The target is a lipocalin/cytosolic fatty-acid binding domain-containing protein from Neopterygii.

Target sequence: MRLFEATVTVLTLMTACVHADVQPQKDFDLQRFSGKWYRVGIAYDSPAFVQYRNKIRISMGVLTPLDNGNANMSMWSQKSNGCLSDVYIYEKTAVPGLFTYFSARHNRVKDITVVETDYTEYALVLKHKKMNREFTQVALYGRSQTVKPTILEKFREFALNHGFPKESILTPQLLDCCPSGQ

Starting minibinder sequence: MSKEILRLLKKLVKAFVKVVKAGKIDDENSKEYKEAMAVIKELYEYLKPPMDLDEAQNVVEEITSEGLKNGLTDEQILVLIKMFLKVVYNA

Predicted structure:
């Protein structure tokens, strides 16, 4: 990215500071964040998508830290011929708890911020477009398929406060696929 | 964006412009509509493993961008996105 004259550099830093209202979990620890997560809450503001909200299920994923500080997120979903996994690479940034992910088939990058987690019950995760920090999805992860009602309310309030309409905030009830015998 | 995905997105939007010009947005049995659906299926088959929510969201954003470049209105782009998501969620 070109750092234009001092004015452009200041605006770029000011834009980053505006996004500072969404900070990663303090002292984020990737090893403690590892392992199984269920995506039990999703907010995604798209009119076309909202009409398919009843097709959304709880997704199960496994986060595997790598030696270089990156992580693999393996997500299982039901396909026509069974339960298959997709793997997403979470690439570290200079900020712990802030990752980028790369979809090789789309050559597309998004930023992912682990906003808040106690590591043992839940994680609140925000996905946004790189560079402009436009929020595209809020996710609530649980270590089990359910989380405490107070955590659900925290998720809903967070999504509403960040511009996600109430109808776009979903807490699916039915599990998608997970690995058999795993 | 991969070269093949960009090619398919451009092909899709051009096919959908034909649907719009023919006044066939509501005619699922028309030649133009069926041709646009065939391109959607071609794109879906290229992308389908994996096609989770995040990938579907990414493709929707790309369809929107390409549609705007070709002068489609927000309403027309919404119809095209609905056609795509119908394939994704009912395939």

All structures and outcomes here come from computation, not from experimental measurement.

The first mutant makes S2A, P50I and Y89Q in the starting binder, which serves as the template. Loop residues Ser2 and Pro50 graze the target's Arg105 and Lys79, respectively, while Tyr89 in helix 4 rests against target Phe49, Tyr52 and Lys55. Carrying these changes, the binder forms a predicted interaction that is weaker than the template's. It cannot be placed reliably on the target, so there are no new contacts to read. Lost aromatic packing may contribute, but the changes cannot be separated, and none is kept.

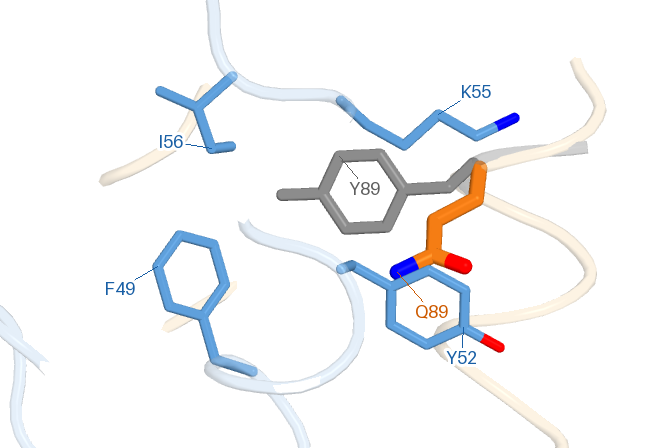
Y89Q with the mutant laid onto the template's pose, showing the old side chain in gray, the new one in orange, and target Phe49, Tyr52, Lys55 and Ile56 in blue. Here and below, any dashes link polar atoms that lie close in one sampled model; the text goes by what most predictions agree on, which may be fewer bonds.

E62D shortens an acidic side chain in binder helix 3, where Glu62 forms a salt bridge with target Arg108. Against the target, this mutant is predicted to perform better than the template. Asp62 keeps the bridge and adds a hydrogen bond and packing with target His106, although binder Leu47 loses its backbone hydrogen bond to target Arg105. The shorter chain probably holds its carboxylate where it can serve both partners. E62D enters the template.

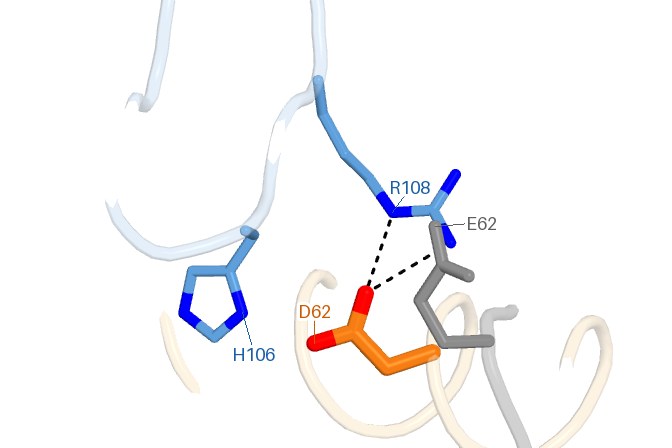
E62D beside target His106 and Arg108.

The next mutant combines S2H, K48A and D52E. In the template, Ser2 shares a backbone hydrogen bond with target Arg105, and Lys48 in helix 2 has no steady partner. Loop residue Asp52 hydrogen-bonds to target Tyr88 but lies near the like charge of Asp86. With these changes in place, the target is modelled as engaged about as well as by the template, which stays.

His2 keeps the backbone bond and leans on Arg105, while Ala48 brushes target Lys79. Glu52 retains its hydrogen bond and gains a salt bridge to target Arg39 and packing against Met75 and Tyr88. Binder Ser65 also bonds to target Arg108. The repulsion from Asp86 remains, but the contacts do not explain why these additions bring no gain.

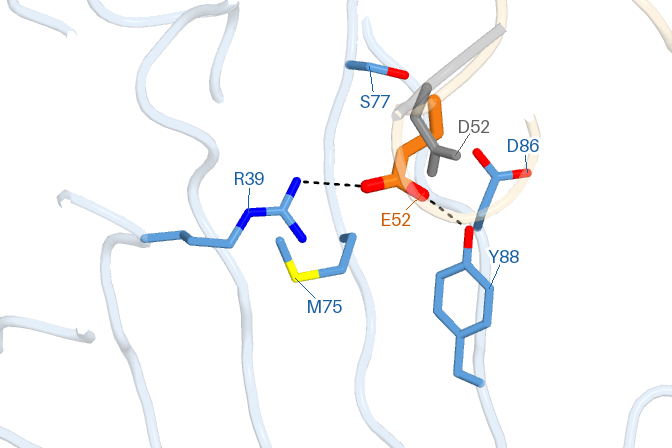
D52E among target Arg39, Met75, Ser77, Asp86 and Tyr88.

N90Q lengthens an amide at the end of binder helix 4, where Asn90 only skims target Tyr52 and Lys55. Carrying N90Q, the binder is essentially unchanged in predicted binding relative to the template. Gln90 lightly touches Tyr52 alone, suggesting that neither amide contributes much. Asn90 stays.

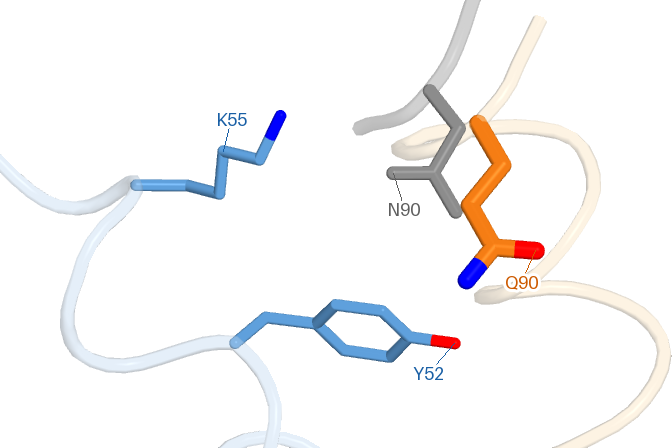
N90Q near target Tyr52 and Lys55.

L47Y, D52I and L85M come together. Leu47 in binder helix 2 lies against target Arg105, Asp52 bonds to target Tyr88 near Asp86, and Leu85 in helix 4 covers target Ala48, Phe49 and Tyr52. The predicted consequence is weakened binding. Tyr47 reaches target His106 as well as Arg105, but Ile52 makes only glancing contacts and Met85 no longer packs against Ala48. The lost hydrogen bond or a looser hydrophobic fit could be responsible, though no change is isolated. The template is retained.

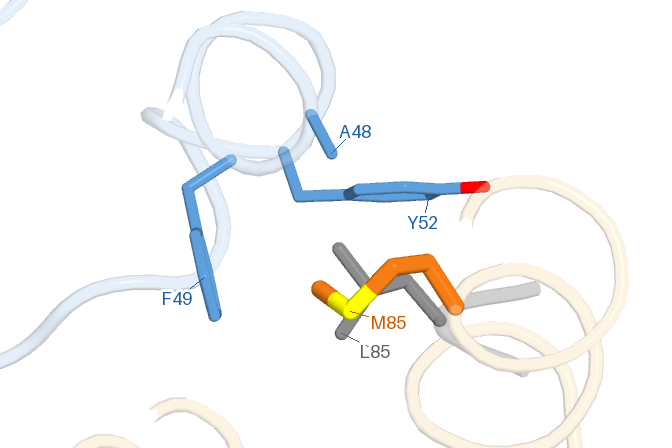
L85M beside target Ala48, Phe49 and Tyr52.

Y89H alters binder Tyr89, which packs against target Phe49, Tyr52 and Lys55 and makes a backbone hydrogen bond with that lysine. Carrying Y89H, the binder forms a weaker computed interaction than the template. His89 still meets Tyr52 and Lys55 but loses Phe49 and the hydrogen bond, and binder Ala56 also comes off Phe49. The smaller, more polar ring probably covers this patch less well, consistent with the mutant containing Y89Q. Tyr89 stays.

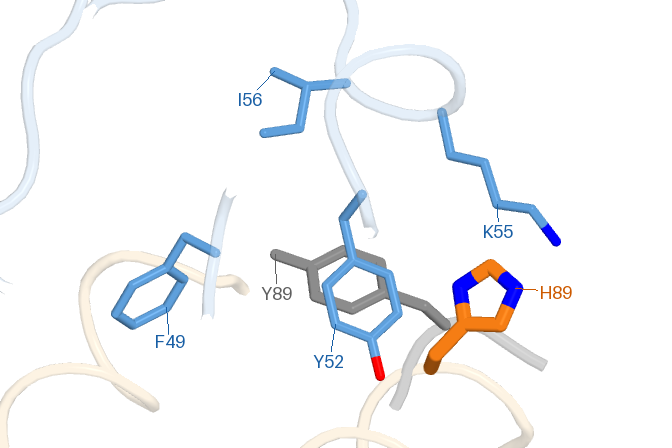
Y89H with target Phe49, Tyr52, Lys55 and Ile56.

Y46K replaces a tyrosine in binder helix 2 that just reaches target Arg105. Against the target, the mutant is predicted to perform on par with the template. Lys46 finds no lasting partner, so the ring appears dispensable to the interface. The change is not carried forward.

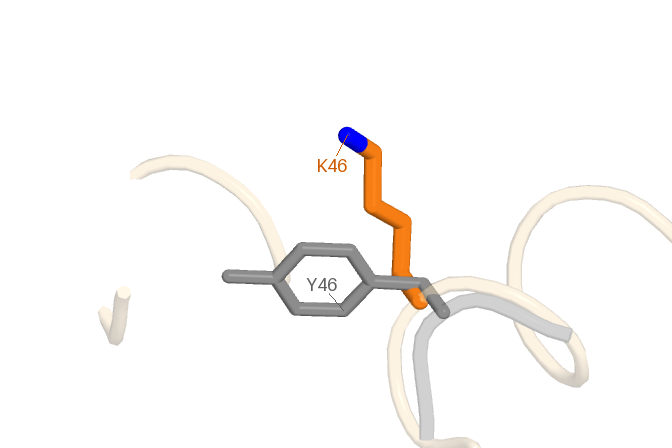
Y46K, with no target residue close enough to be drawn.

M1F puts an aromatic ring at the binder's N-terminus, where Met1 rests on target His106. With M1F in place, the target is expected to be engaged about as well as by the template. Phe1 lies along target Arg105, His106 and Asn107, and its backbone bonds to that of Ala104. Contacts at a potentially mobile chain end may be worth little. Met1 stays.

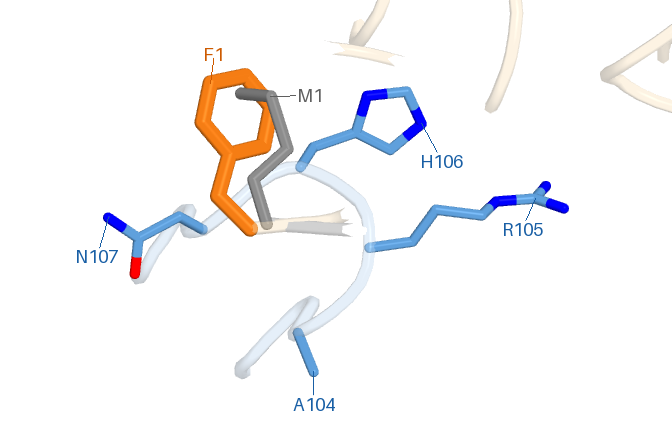
M1F alongside target Ala104, Arg105, His106 and Asn107.

I81A trims a side chain in binder helix 4, where Ile81 makes only slight contact with target Ala48. Carrying I81A, the binder is greatly improved in predicted binding over the template. Ala81 itself still only grazes Ala48, but other binder residues gain packing: Pro50 on target Ser80, Leu78 on target Pro47, and Lys82 on target Ala48. Removing the branched bulk plausibly lets the binder settle more closely against the target. I81A joins E62D in the template.

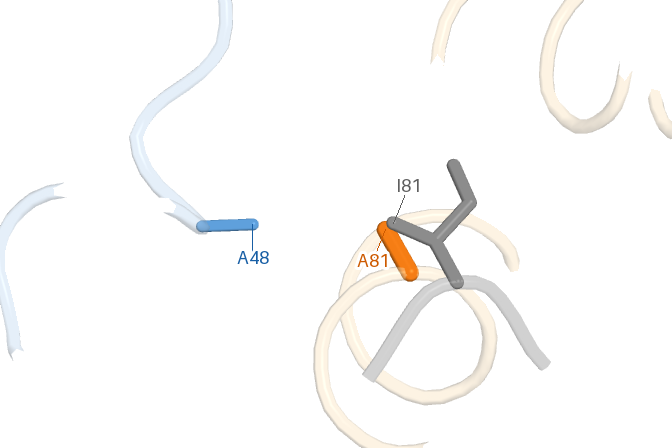
I81A opposite target Ala48.

P50S replaces the binder's loop proline, which now sits against target Lys79 and Ser80. The computed consequence is preserved binding. Ser50 hydrogen-bonds to target Arg105, while binder Leu47 loses its packing on that arginine. This looks like an even exchange of packing for a polar contact, and the template is unchanged.

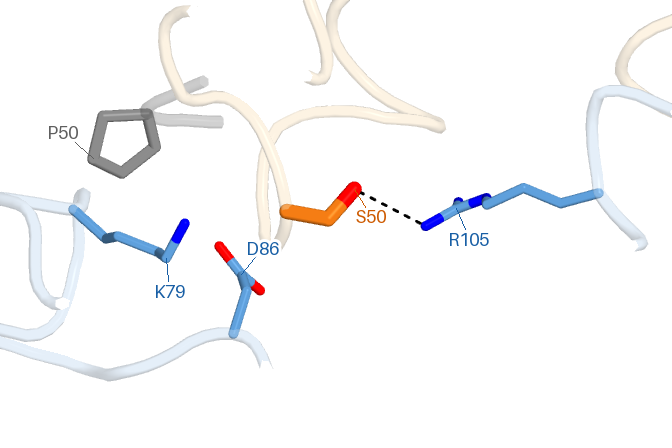
P50S with the old binder laid onto the new pose, near target Lys79, Asp86 and Arg105.

P50S is next combined with D52S and S65D. In the template, Pro50 contacts target Lys79 and Ser80, Asp52 lies close to target Asp86, and Ser65 in helix 3 hydrogen-bonds to target Asn132. Carrying all three changes, the binder forms a predicted interaction that is stronger than the template's.

Ser50 bonds to target Arg105 and makes a backbone hydrogen bond with Lys79. Ser52 touches the target only lightly and removes the acid from beside Asp86. Asp65 forms salt bridges with target Arg108 and Lys129 and rests on Asn132. Binder Lys48 gains packing and a backbone hydrogen bond with target Ser80, while Leu47 again leaves Arg105. Since P50S alone is neutral, better charge matching at binder position 52, 65 or both is the likely cause, though their shares are unknown. All three changes enter the template.

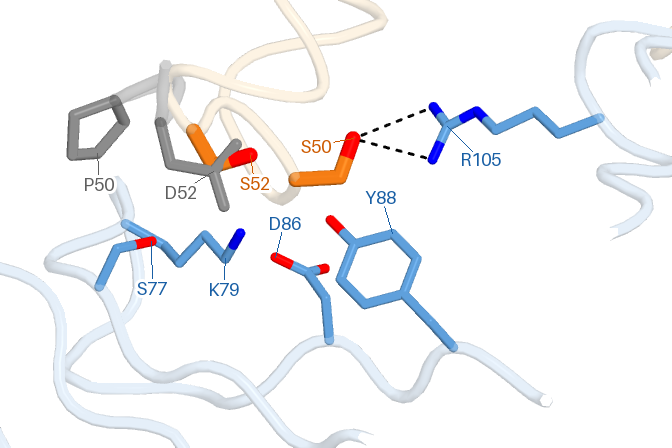
P50S and D52S with the old binder laid onto the new pose, among target Ser77, Lys79, Asp86, Tyr88 and Arg105.

N58R falls in binder helix 3, where Asn58 packs against target His106, hydrogen-bonds to Lys110 and makes a backbone hydrogen bond with Arg108. Against the target, this mutant is predicted to perform worse than the template. Arg58 keeps His106 and reaches target Tyr88, but gives up the original bonds. Despite some gains nearby, binder Gln57 and Glu61 lose hydrogen bonds to target Tyr44, and binder Thr64 leaves target Arg133. A long cation probably suits these basic surroundings less well than a compact amide. Asn58 stays.

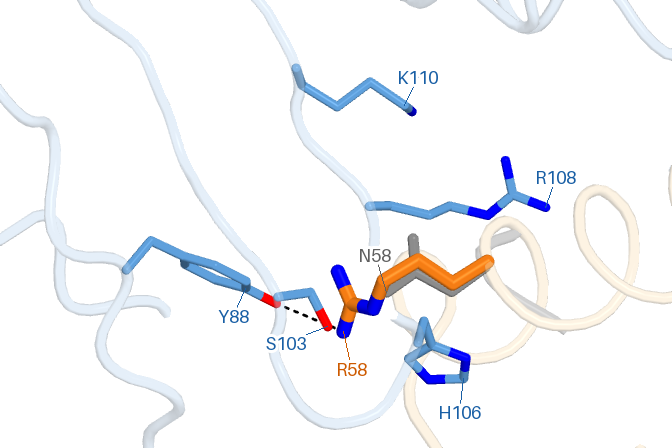
N58R among target Tyr88, Ser103, His106, Arg108 and Lys110.

D74N swaps acid for amide in binder helix 4, where Asp74 forms a salt bridge with target Arg133. With D74N in place, the target is modelled as less well engaged than by the template. Asn74 has no steady contact, suggesting that the charge holds this pair together. Binder Lys48, Gln57 and Asn58 also lose backbone hydrogen bonds, while new contacts appear with target Tyr44 and Thr136. The change is dropped.

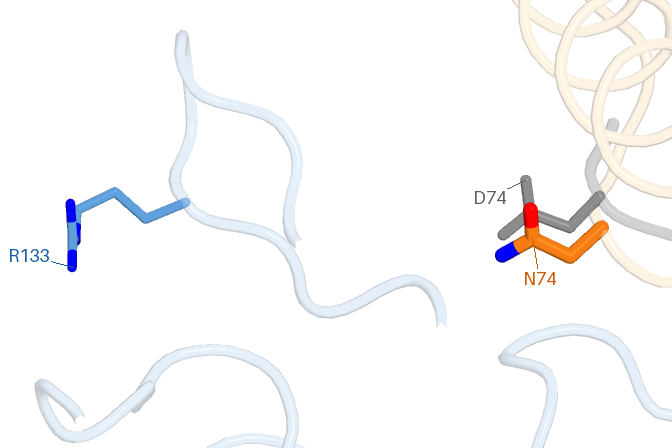
D74N with target Arg133.

D74E lengthens the same binder residue, the partner of target Arg133, while keeping its charge. Carrying D74E, the binder is impaired in predicted binding relative to the template. Glu74 also lacks a steady contact. Similar shifts recur around binder Lys48 and Gln57, and binder Glu61 now approaches the like charge of target Asp45. Charge alone therefore seems insufficient, and aspartate's shorter reach probably matters too. Asp74 stays.

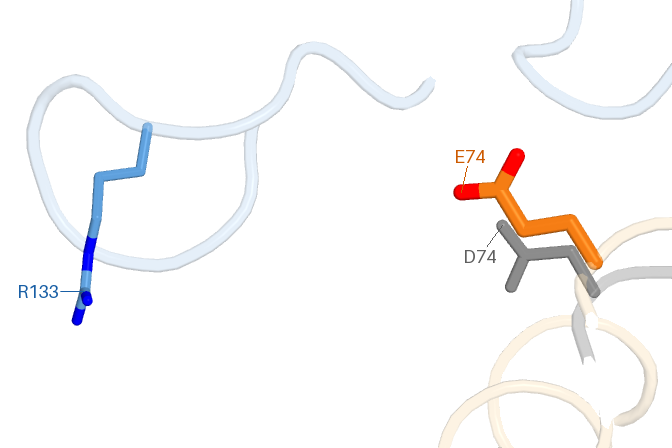
D74E with target Arg133.

S50K alters the binder loop where Ser50 hydrogen-bonds to target Arg105 and makes a backbone bond with Lys79. The predicted consequence is preserved binding. Lys50 keeps the backbone bond and packs against Arg105 instead of bonding to it, while binder Lys48 loses its hydrogen bond to target Ser80. The position appears to tolerate quite different side chains, and Ser50 is retained.

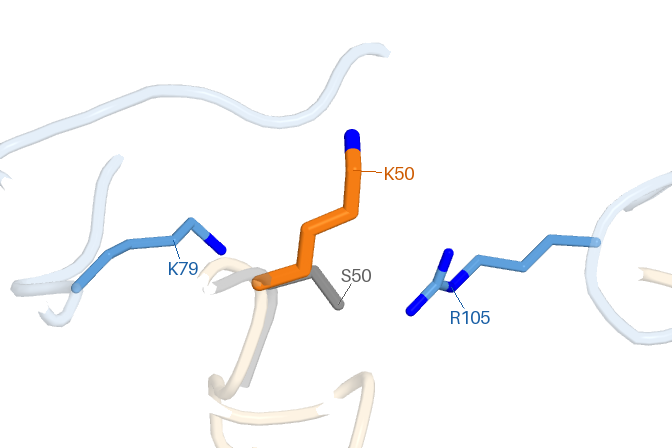
S50K beside target Lys79 and Arg105.

The best design overall carries P50S, D52S, E62D, S65D and I81A. It is predicted to bind far better than the start, and its interface is modelled with confidence.

Final sequence: MSKEILRLLKKLVKAFVKVVKAGKIDDENSKEYKEAMAVIKELYEYLKPSMSLDEAQNVVEDITDEGLKNGLTDEQILVLAKMFLKVVYNA

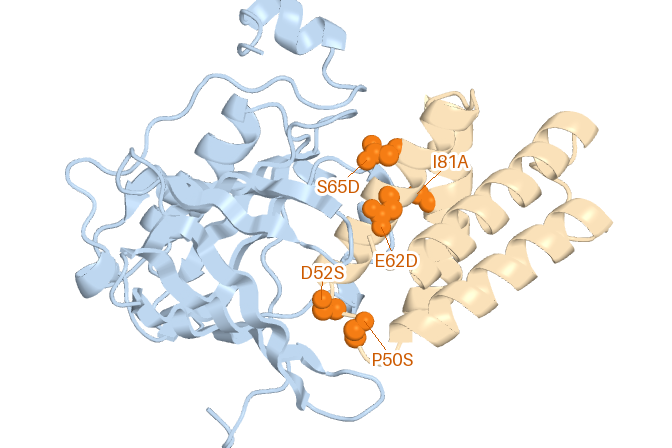
The whole final complex, with the target in pale blue, the binder in pale orange and the side chains that differ from the start as orange spheres.

The predictions favor a binder whose helix 3 presents acids to the target's basic residues. Binder Asp54 pairs with target Arg39 and Lys127, Glu55 with Arg105, and Glu61 with Arg108 and Lys110, although these positions are not varied here. Aspartate is preferred to glutamate at binder positions 62 and 74, and asparagine to arginine at 58. An acid at 65 and a small neutral residue at 52 are favored in combination with Ser50.

Against the target's patch of Pro47, Ala48, Phe49 and Tyr52, the predictions favor hydrophobic packing from binder Leu78, Leu85 and Tyr89, with a small side chain at 81. They argue against restoring bulk there, shrinking the ring at 89, adding a long cation at 58, or altering the charge or length of Asp74. The single changes at binder positions 1, 46, 50 and 90 make little predicted difference, even where they add contacts.